# A helical minibinder against a Bacillus YolD-like protein

The starting design is a 75-residue minibinder that lays its first two helices across strands of its target, a YolD-like protein from Bacillus.

Target sequence: MNNTGVPKMKGRGMVKWQPFASMPEQFAGIKQIVEEHTKIPRPILTQDAKEEIERELLESMKLQKTIMISYYQNGQILHETVVTKVIARQTRMVFFQDLFGFTLRLKFDDIVSVD

Starting binder sequence: SPAEYIRMLFDEIKENLDDVYAYIVGDEALASEVDDKARILRNAVRAGDVRLIIRHGEELARLIQEILDEMPPPQ

Predicted complex (target, then binder):
Amino acid sequence: MNNTGVPKMKGRGMVKWQPFASMPEQFAGIKQIVEEHTKIPRPILTQDAKEEIERELLESMKLQKTIMISYYQNGQILHETVVTKVIARQTRMVFFQDLFGFTLRLKFDDIVSVD
Amino acid sequence: SPAEYIRMLFDEIKENLDDVYAYIVGDEALASEVDDKARILRNAVRAGDVRLIIRHGEELARLIQEILDEMPPPQ
């Protein structure tokens, strides 16, 4: 494994988590939503809806604004709270950062709405 | 503690995931594999299952490390 674990393990300013950090409240609501979905066909969006989505994603990226997105994956509509990091127009992919700091990579065409 | 281990594991993933995606942008099969492992980890976090969080976090971290090992060093 890498050596970054040694200096990162003990430095007070290097610790990325709090010993008393709390993340549990967000998980309870999300879990309930996922359990009730059945597979559905891909939603069809108008051009106007796609343009609104792009406008919202650009605003999120420019302002680093937290948004909630709905996206289609594996026959389901999923929801995530994210910030838009990069809109990769050549590949039509969008990269988000989720609440845990992880990158979420989605096809633009899989995004259904921005709330 | 498990919470501290998870936080450090997540920090390592977060710090490297963007560079990995940038490097493999031309390899959709590999990018999809990273997507799948990240999705599985995210699902484990949503479930609140500490053992699955660690297992899938380590699986994603290993894939990230394998890809990083192929990347040229920064100039």
């Amino acid at each position: 494994m890498n050596n970054t674990g040694v200096p990162k393990m003990k430095g007070r300013g290097m610790v990325k988590w709090q010993p008393f950090a709390s993340m549990p409240e967000q998980f309870a609501g999300i879990k309930q939503i996922v359990e009730e979905h059945t597979k559905i066909p891909r939603p069809i969006l108008t051009q106007d809806a796609k343009e609104e989505i792009e406008r919202e994603l650009l605003e999120s990226m420019k302002l680093q604004k937290t948004i909630m997105i709905s996206y289609y994956q594996n026959g389901q509509i999923l929801h995530e709270t994210v910030v838009t990091k990069v809109i990769a127009r050549q590949t039509r992919m969008v990269f988000f950062q989720d609440l845990f700091g992880f990158t979420l990579r989605l096809k633009f065409d899989d995004i259904v709405s921005v709330d | 503690s498990p919470a501290e281990y998870i936080r450090m594991l997540f920090d390592e993933i977060k710090e490297n995931l963007d560079d990995v995606y940038a490097y493999i942008v031309g390899d959709e099969a590999l990018a999809s594999e990273v997507d799948d492992k990240a999705r599985i980890l995210r699902n484990a976090v949503r479930a609140g299952d500490v053992r699955l969080i660690i297992r899938h976090g380590e699986e994603l971290a290993r894939l990230i490390q394998e890809i990083l090992d192929e990347m040229p060093p920064p100039q």

The binder's F10, I13, K14 and L41 gather around target F102, while its L17 and Y21 rest on target T103. Salt bridges border this patch, joining binder D18 to target K85, binder E28 and D35 to target R105, binder R42 to target D98, and binder R46 to target E80.

All structures and outcomes here are computed, not measured, with each effect judged by comparing how the predicted interfaces score. Every candidate is made from the parent sequence, meaning the best design up to that point, and is compared with it.

## Helix 2 beside target R105

What does E28P do to the binder's salt bridge with target R105? The candidate is predicted to bind more weakly than the parent sequence and is set aside. It has no reliable modelled position on the target, but proline cannot supply the negative charge and tends to disturb a helix, and either could account for the loss.

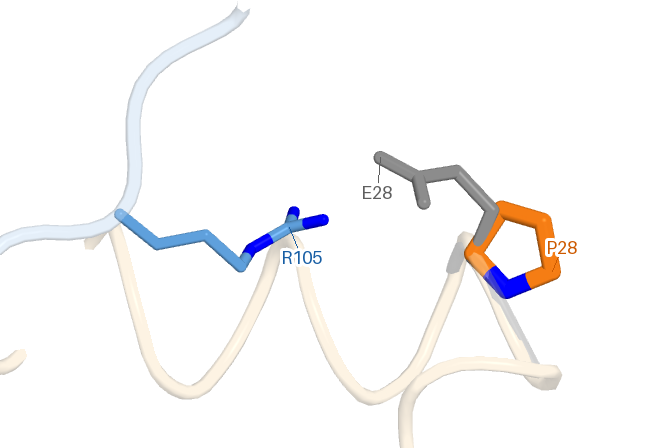
E28P beside target R105, with the old side chain in gray, the new one in orange and the target residue in blue. The close-ups each come from a single predicted structure, whose polar contacts are dashed; a bond that most other predictions lack is treated as absent in the text.

How does A31W fare, where the binder's alanine only grazes target R105? Computed binding goes down, and the alanine stays. The prediction does not settle on a docking arrangement, possibly because a tryptophan ring needs more room than this edge of the interface offers.

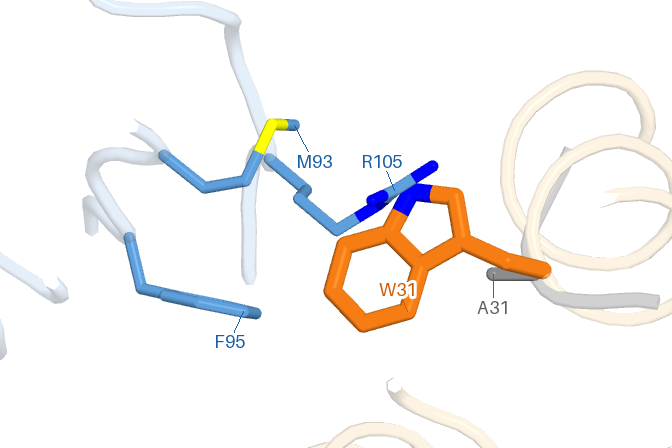
A31W with target M93, F95 and R105.

## The F100 loop and the binder's periphery

What happens when helix 1 takes E12F and K14R together? Binder E12 has no lasting contact with the target, while K14 lies against target G101 and F102. This candidate is predicted to bind more tightly and becomes the parent sequence.

Binder R14 keeps the lysine's contacts and adds a hydrogen bond to the backbone of target F100, whereas F12 finds no regular partner. The binder also shifts, and its R39 forms a hydrogen bond with target Q73. Arginine's longer reach is a plausible cause, although the two replacements are not separated here.

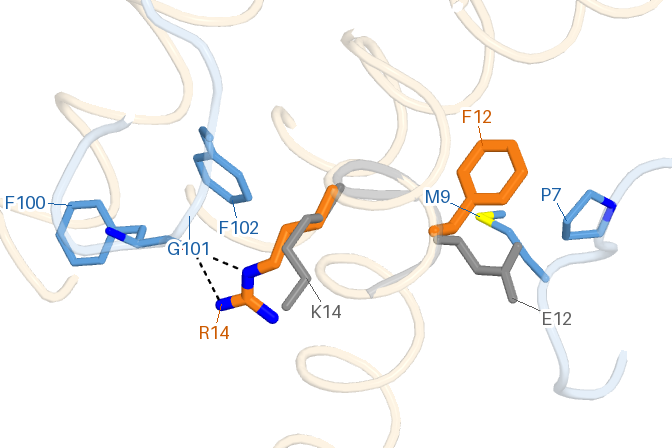
E12F and K14R with target P7, M9, F100, G101 and F102.

What about Y5V with R46E? At this stage binder Y5 makes no consistent target contact, and R46 pairs with target E80. The candidate scores far below the parent sequence and is dropped. Its placement is uncertain. Turning a salt bridge into two facing acids is the likeliest problem, but losing the tyrosine may also matter.

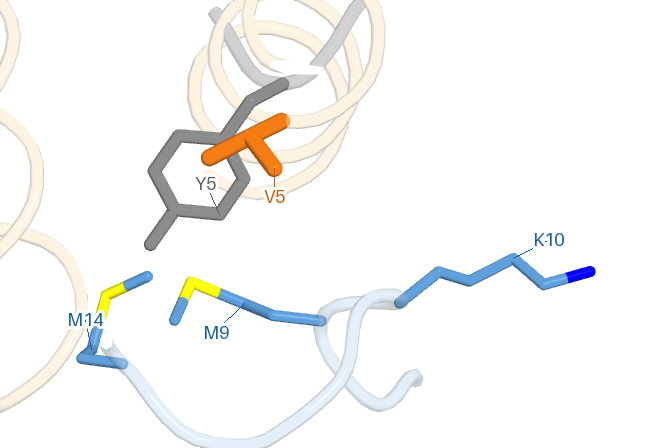
Y5V with target M9, K10 and M14.

Does P2N matter, at the start of helix 1 where the proline has no stable contact with the target? Computed binding goes up, and the replacement is carried forward. Binder N2 has no steady partner either, but the binder resettles and its F12 now rests on target W17. Contacts at position 2 do not explain the gain, which may be indirect.

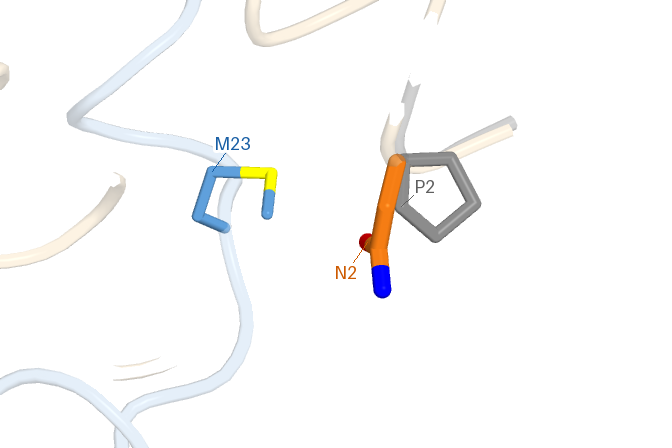
P2N with target M23.

What follows from combining S32W and L68N? Binder S32, on helix 2, brushes target R105, and L68, on helix 3, has no regular target contact. The pair is predicted to be very harmful, so neither is kept.

Binder W32 only skims target R105 and K107. In a shifted arrangement, binder R51 meets target M23 and binder E58 meets target W17, which loses its contact with binder F12. That exchange could be costly, or asparagine could destabilize helix 3.

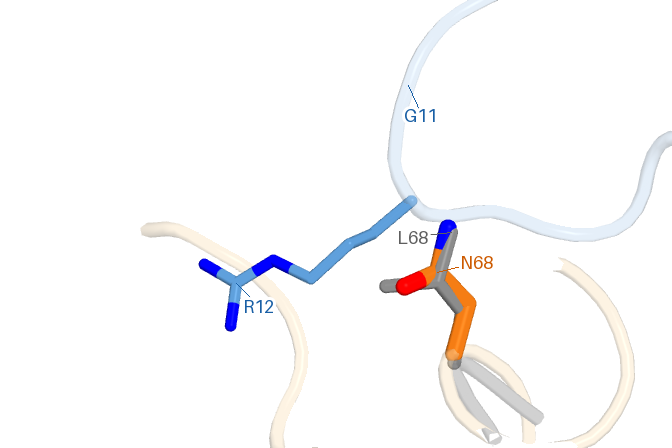
L68N with target G11 and R12.

## The strand face and its flank

How does the interface respond to D18H and Y21N? Binder D18 forms a salt bridge with target K85 and a hydrogen bond with T103, while binder Y21 lies across target F95, T103 and R105. Computed binding falls steeply, and the parent sequence stands. No dependable complex emerges, probably because a charge pair and a broad aromatic surface are removed at once.

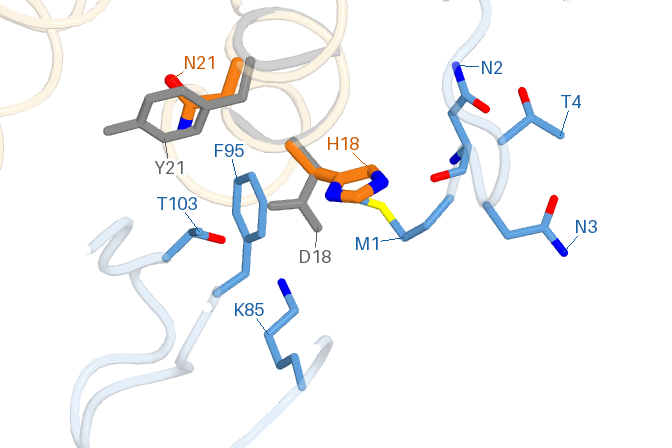
D18H and Y21N with target residues including K85, F95 and T103.

What is the effect of swapping two binder acids for nonpolar residues, D35M and D69V? D35 lies against target R105 and pairs with its charge, while D69 on helix 3 has no lasting target partner. These replacements are expected to hurt considerably and are discarded. The binder cannot be placed with confidence. The missing salt bridge is the more direct explanation, though a share for D69V cannot be excluded.

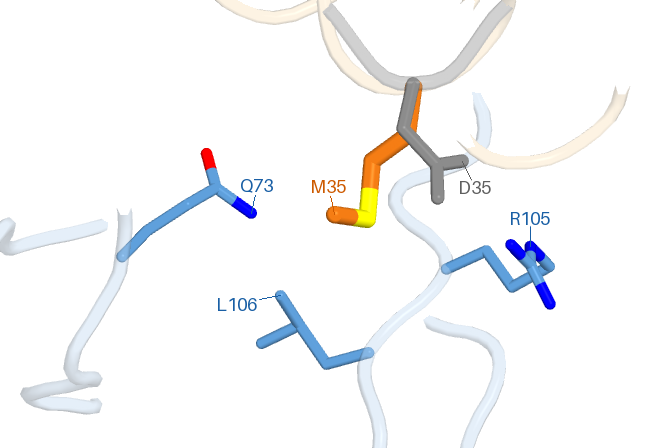
D35M with target Q73, R105 and L106.

How do Y5F and Q65W compare with the parent sequence? Binder Y5 by now rests on target P19 and F20, and binder Q65 lightly touches target V15 and W17. Computed binding is essentially unchanged, and the parent sequence is retained. The binder shifts, with its F5 keeping target P19 but not F20, and its W65 lying against target G13, M14 and W17. Gains and losses may cancel, or this flank may contribute little.

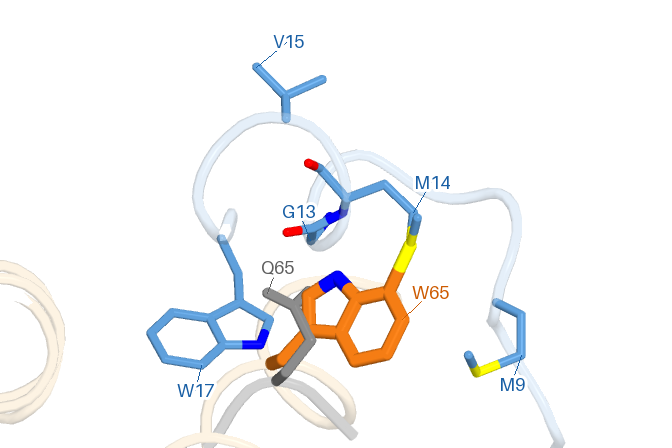
Q65W with target M9, G13, M14, V15 and W17.

What comes of L9M with R42F? Binder L9 sits against target W17, while binder R42 touches target E80 and L104 and forms a salt bridge with D98. The candidate is predicted to bind much more weakly and goes no further. Its docking is unresolved. Methionine is a mild substitute for leucine, so suspicion falls mainly on phenylalanine, which cannot pair with an acid.

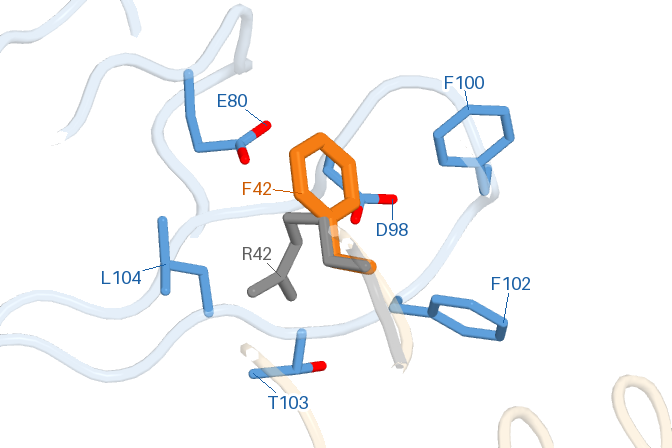
R42F with target E80, D98, F100, F102, T103 and L104.

## Helix 1 between target F100 and K85

What if helix 1 carries R14E and D18N? Binder R14 donates a hydrogen bond to the backbone of target F100 and lies along G101 and F102, while binder D18 engages target K85 and T103. Computed binding drops sharply, and both replacements are left behind. There is no trustworthy arrangement to inspect, but glutamate cannot donate that hydrogen bond and asparagine cannot form a salt bridge, so both may contribute.

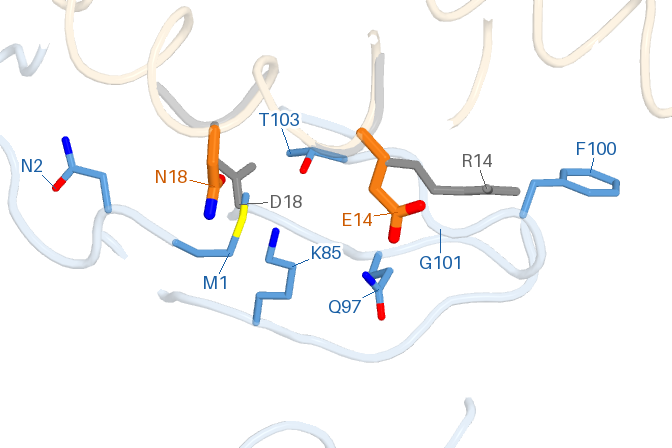
R14E and D18N with target residues including K85, F100, G101 and T103.

And R14K with D18N, altering the same contacts with the target's F100 loop, K85 and T103? This candidate scores below the parent sequence and is not adopted. The binder shifts, and its L68 gains a backbone hydrogen bond with target R12. Binder K14 still lies on target G101 and F102 but lacks the bond to F100, and binder N18 keeps the bond to target T103 without the salt bridge to K85.

The loss is smaller than for the previous candidate, which differs only at position 14. That suggests a positive side chain suits this site better than a negative one.

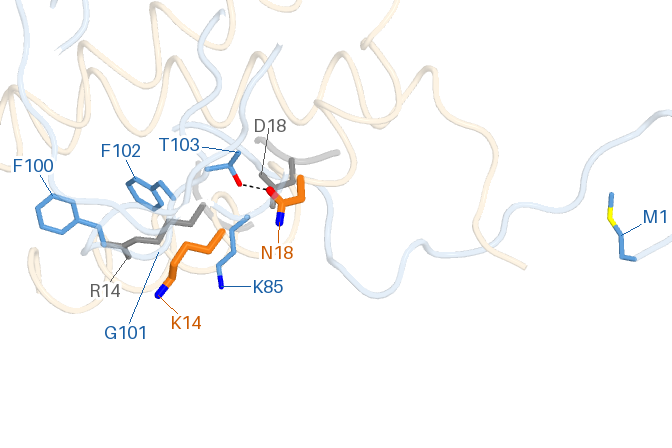
R14K and D18N with target K85, F100, G101, F102 and T103.

## Around target R105 and F102

How does A31Y fare at the binder alanine that just reaches target R105? It is predicted to be strongly harmful, and A31 remains. As with tryptophan, no convincing placement is found, which supports the inference that large rings fit poorly here.

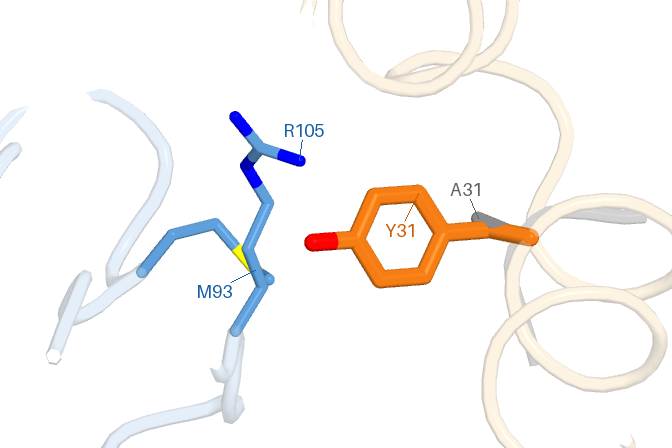
A31Y with target M93 and R105.

What do F10L and S32E do together? Binder F10 leans on target F102, and binder S32 is in glancing contact with target R105. The candidate is predicted to bind much more tightly and takes over as the parent sequence.

Binder L10 still meets target F102, while E32 only brushes target R105 and K107. As the binder shifts, helix 2 gains packing, with its R42 against target D98, its V45 against target F102 and its R46 against target F100. Binder F12 leaves target W17. The smaller leucine may let the helices seat more snugly, and glutamate may benefit from the nearby positive charges even without a salt bridge. Neither replacement can be credited alone.

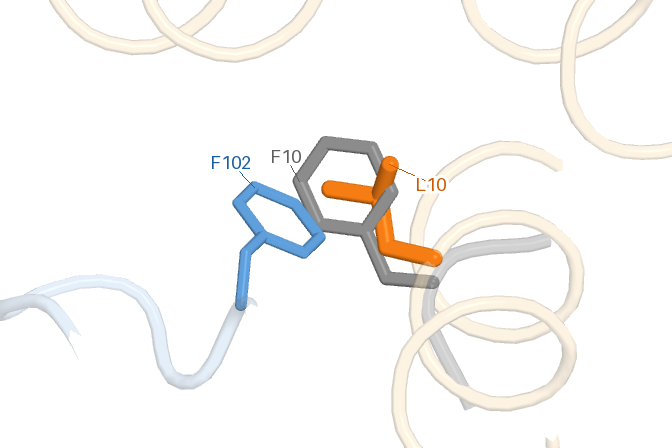
F10L with target F102.

## Helix 2 opposite target D98

What does R42F do by itself? Binder R42 now lies against target D98, F100 and L104, with a salt bridge to D98 and a hydrogen bond to the backbone of T103. The candidate scores far below the parent sequence, so arginine stays. Although no reliable complex is predicted, this loss belongs to position 42 alone. A nonpolar ring apparently cannot stand in for arginine's combination of reach, charge and hydrogen bonding.

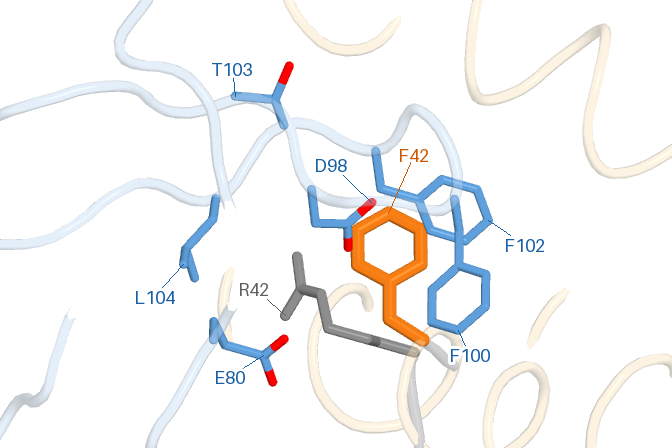
R42F among target E80, D98, F100, F102, T103 and L104.

What about the polar replacements D18Q and R42H? Binder D18 links to target K85 and T103, and binder R42 to target D98 and the T103 backbone. The pair is expected to hurt greatly and is not carried forward. The binder's position is again uncertain. Glutamine is neutral, and histidine is shorter than arginine and mostly uncharged, so both salt bridges are probably lost.

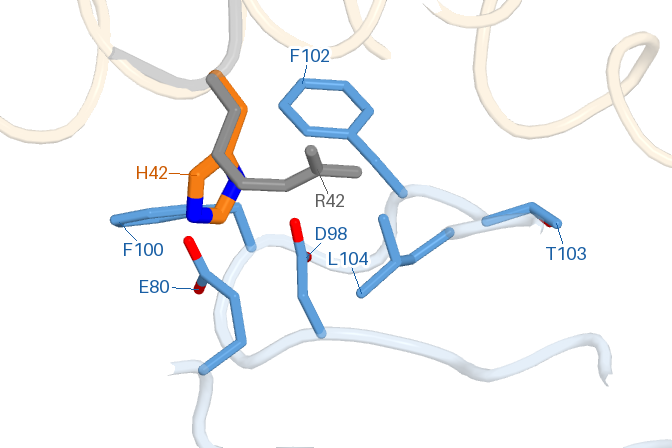
R42H with target E80, D98, F100, F102, T103 and L104.

## The interface as a whole

The best design of the series carries P2N, F10L, E12F, K14R and S32E. It scores far above the starting design, and its interface is predicted with confidence.

Final binder sequence: SNAEYIRMLLDFIRENLDDVYAYIVGDEALAEEVDDKARILRNAVRAGDVRLIIRHGEELARLIQEILDEMPPPQ

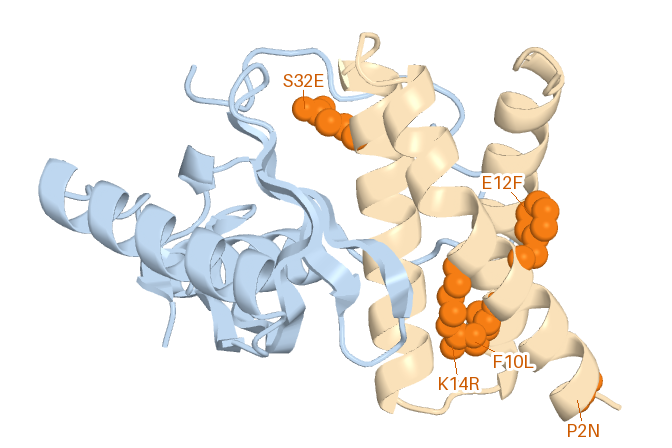
The whole final complex, with the target in pale blue, the binder in pale orange and side chains that differ from the start as orange spheres.

The predictions favor a binder that surrounds target F102 with aliphatic side chains, here L10, I13, L41 and V45. Binder L17 and the aromatic Y21 extend that cover over target T103, with Y21 also reaching F95 and R105.

Around this center, they favor complementary charges. Acids at binder positions 18, 28 and 35 face target K85 and R105, and a further acid at 32 may help. Arginines at binder positions 42 and 46 pair with target D98 and E80, and those at 14 and 42 form hydrogen bonds to the target's backbone.

The clearest things to avoid in the binder, each predicted to hurt on its own, are proline at 28, a large aromatic at 31 and phenylalanine at 42. Removing or reversing the charge at 14, 18, 35 or 46, or giving up the ring at 21, also looks unfavorable, although that evidence comes from paired replacements.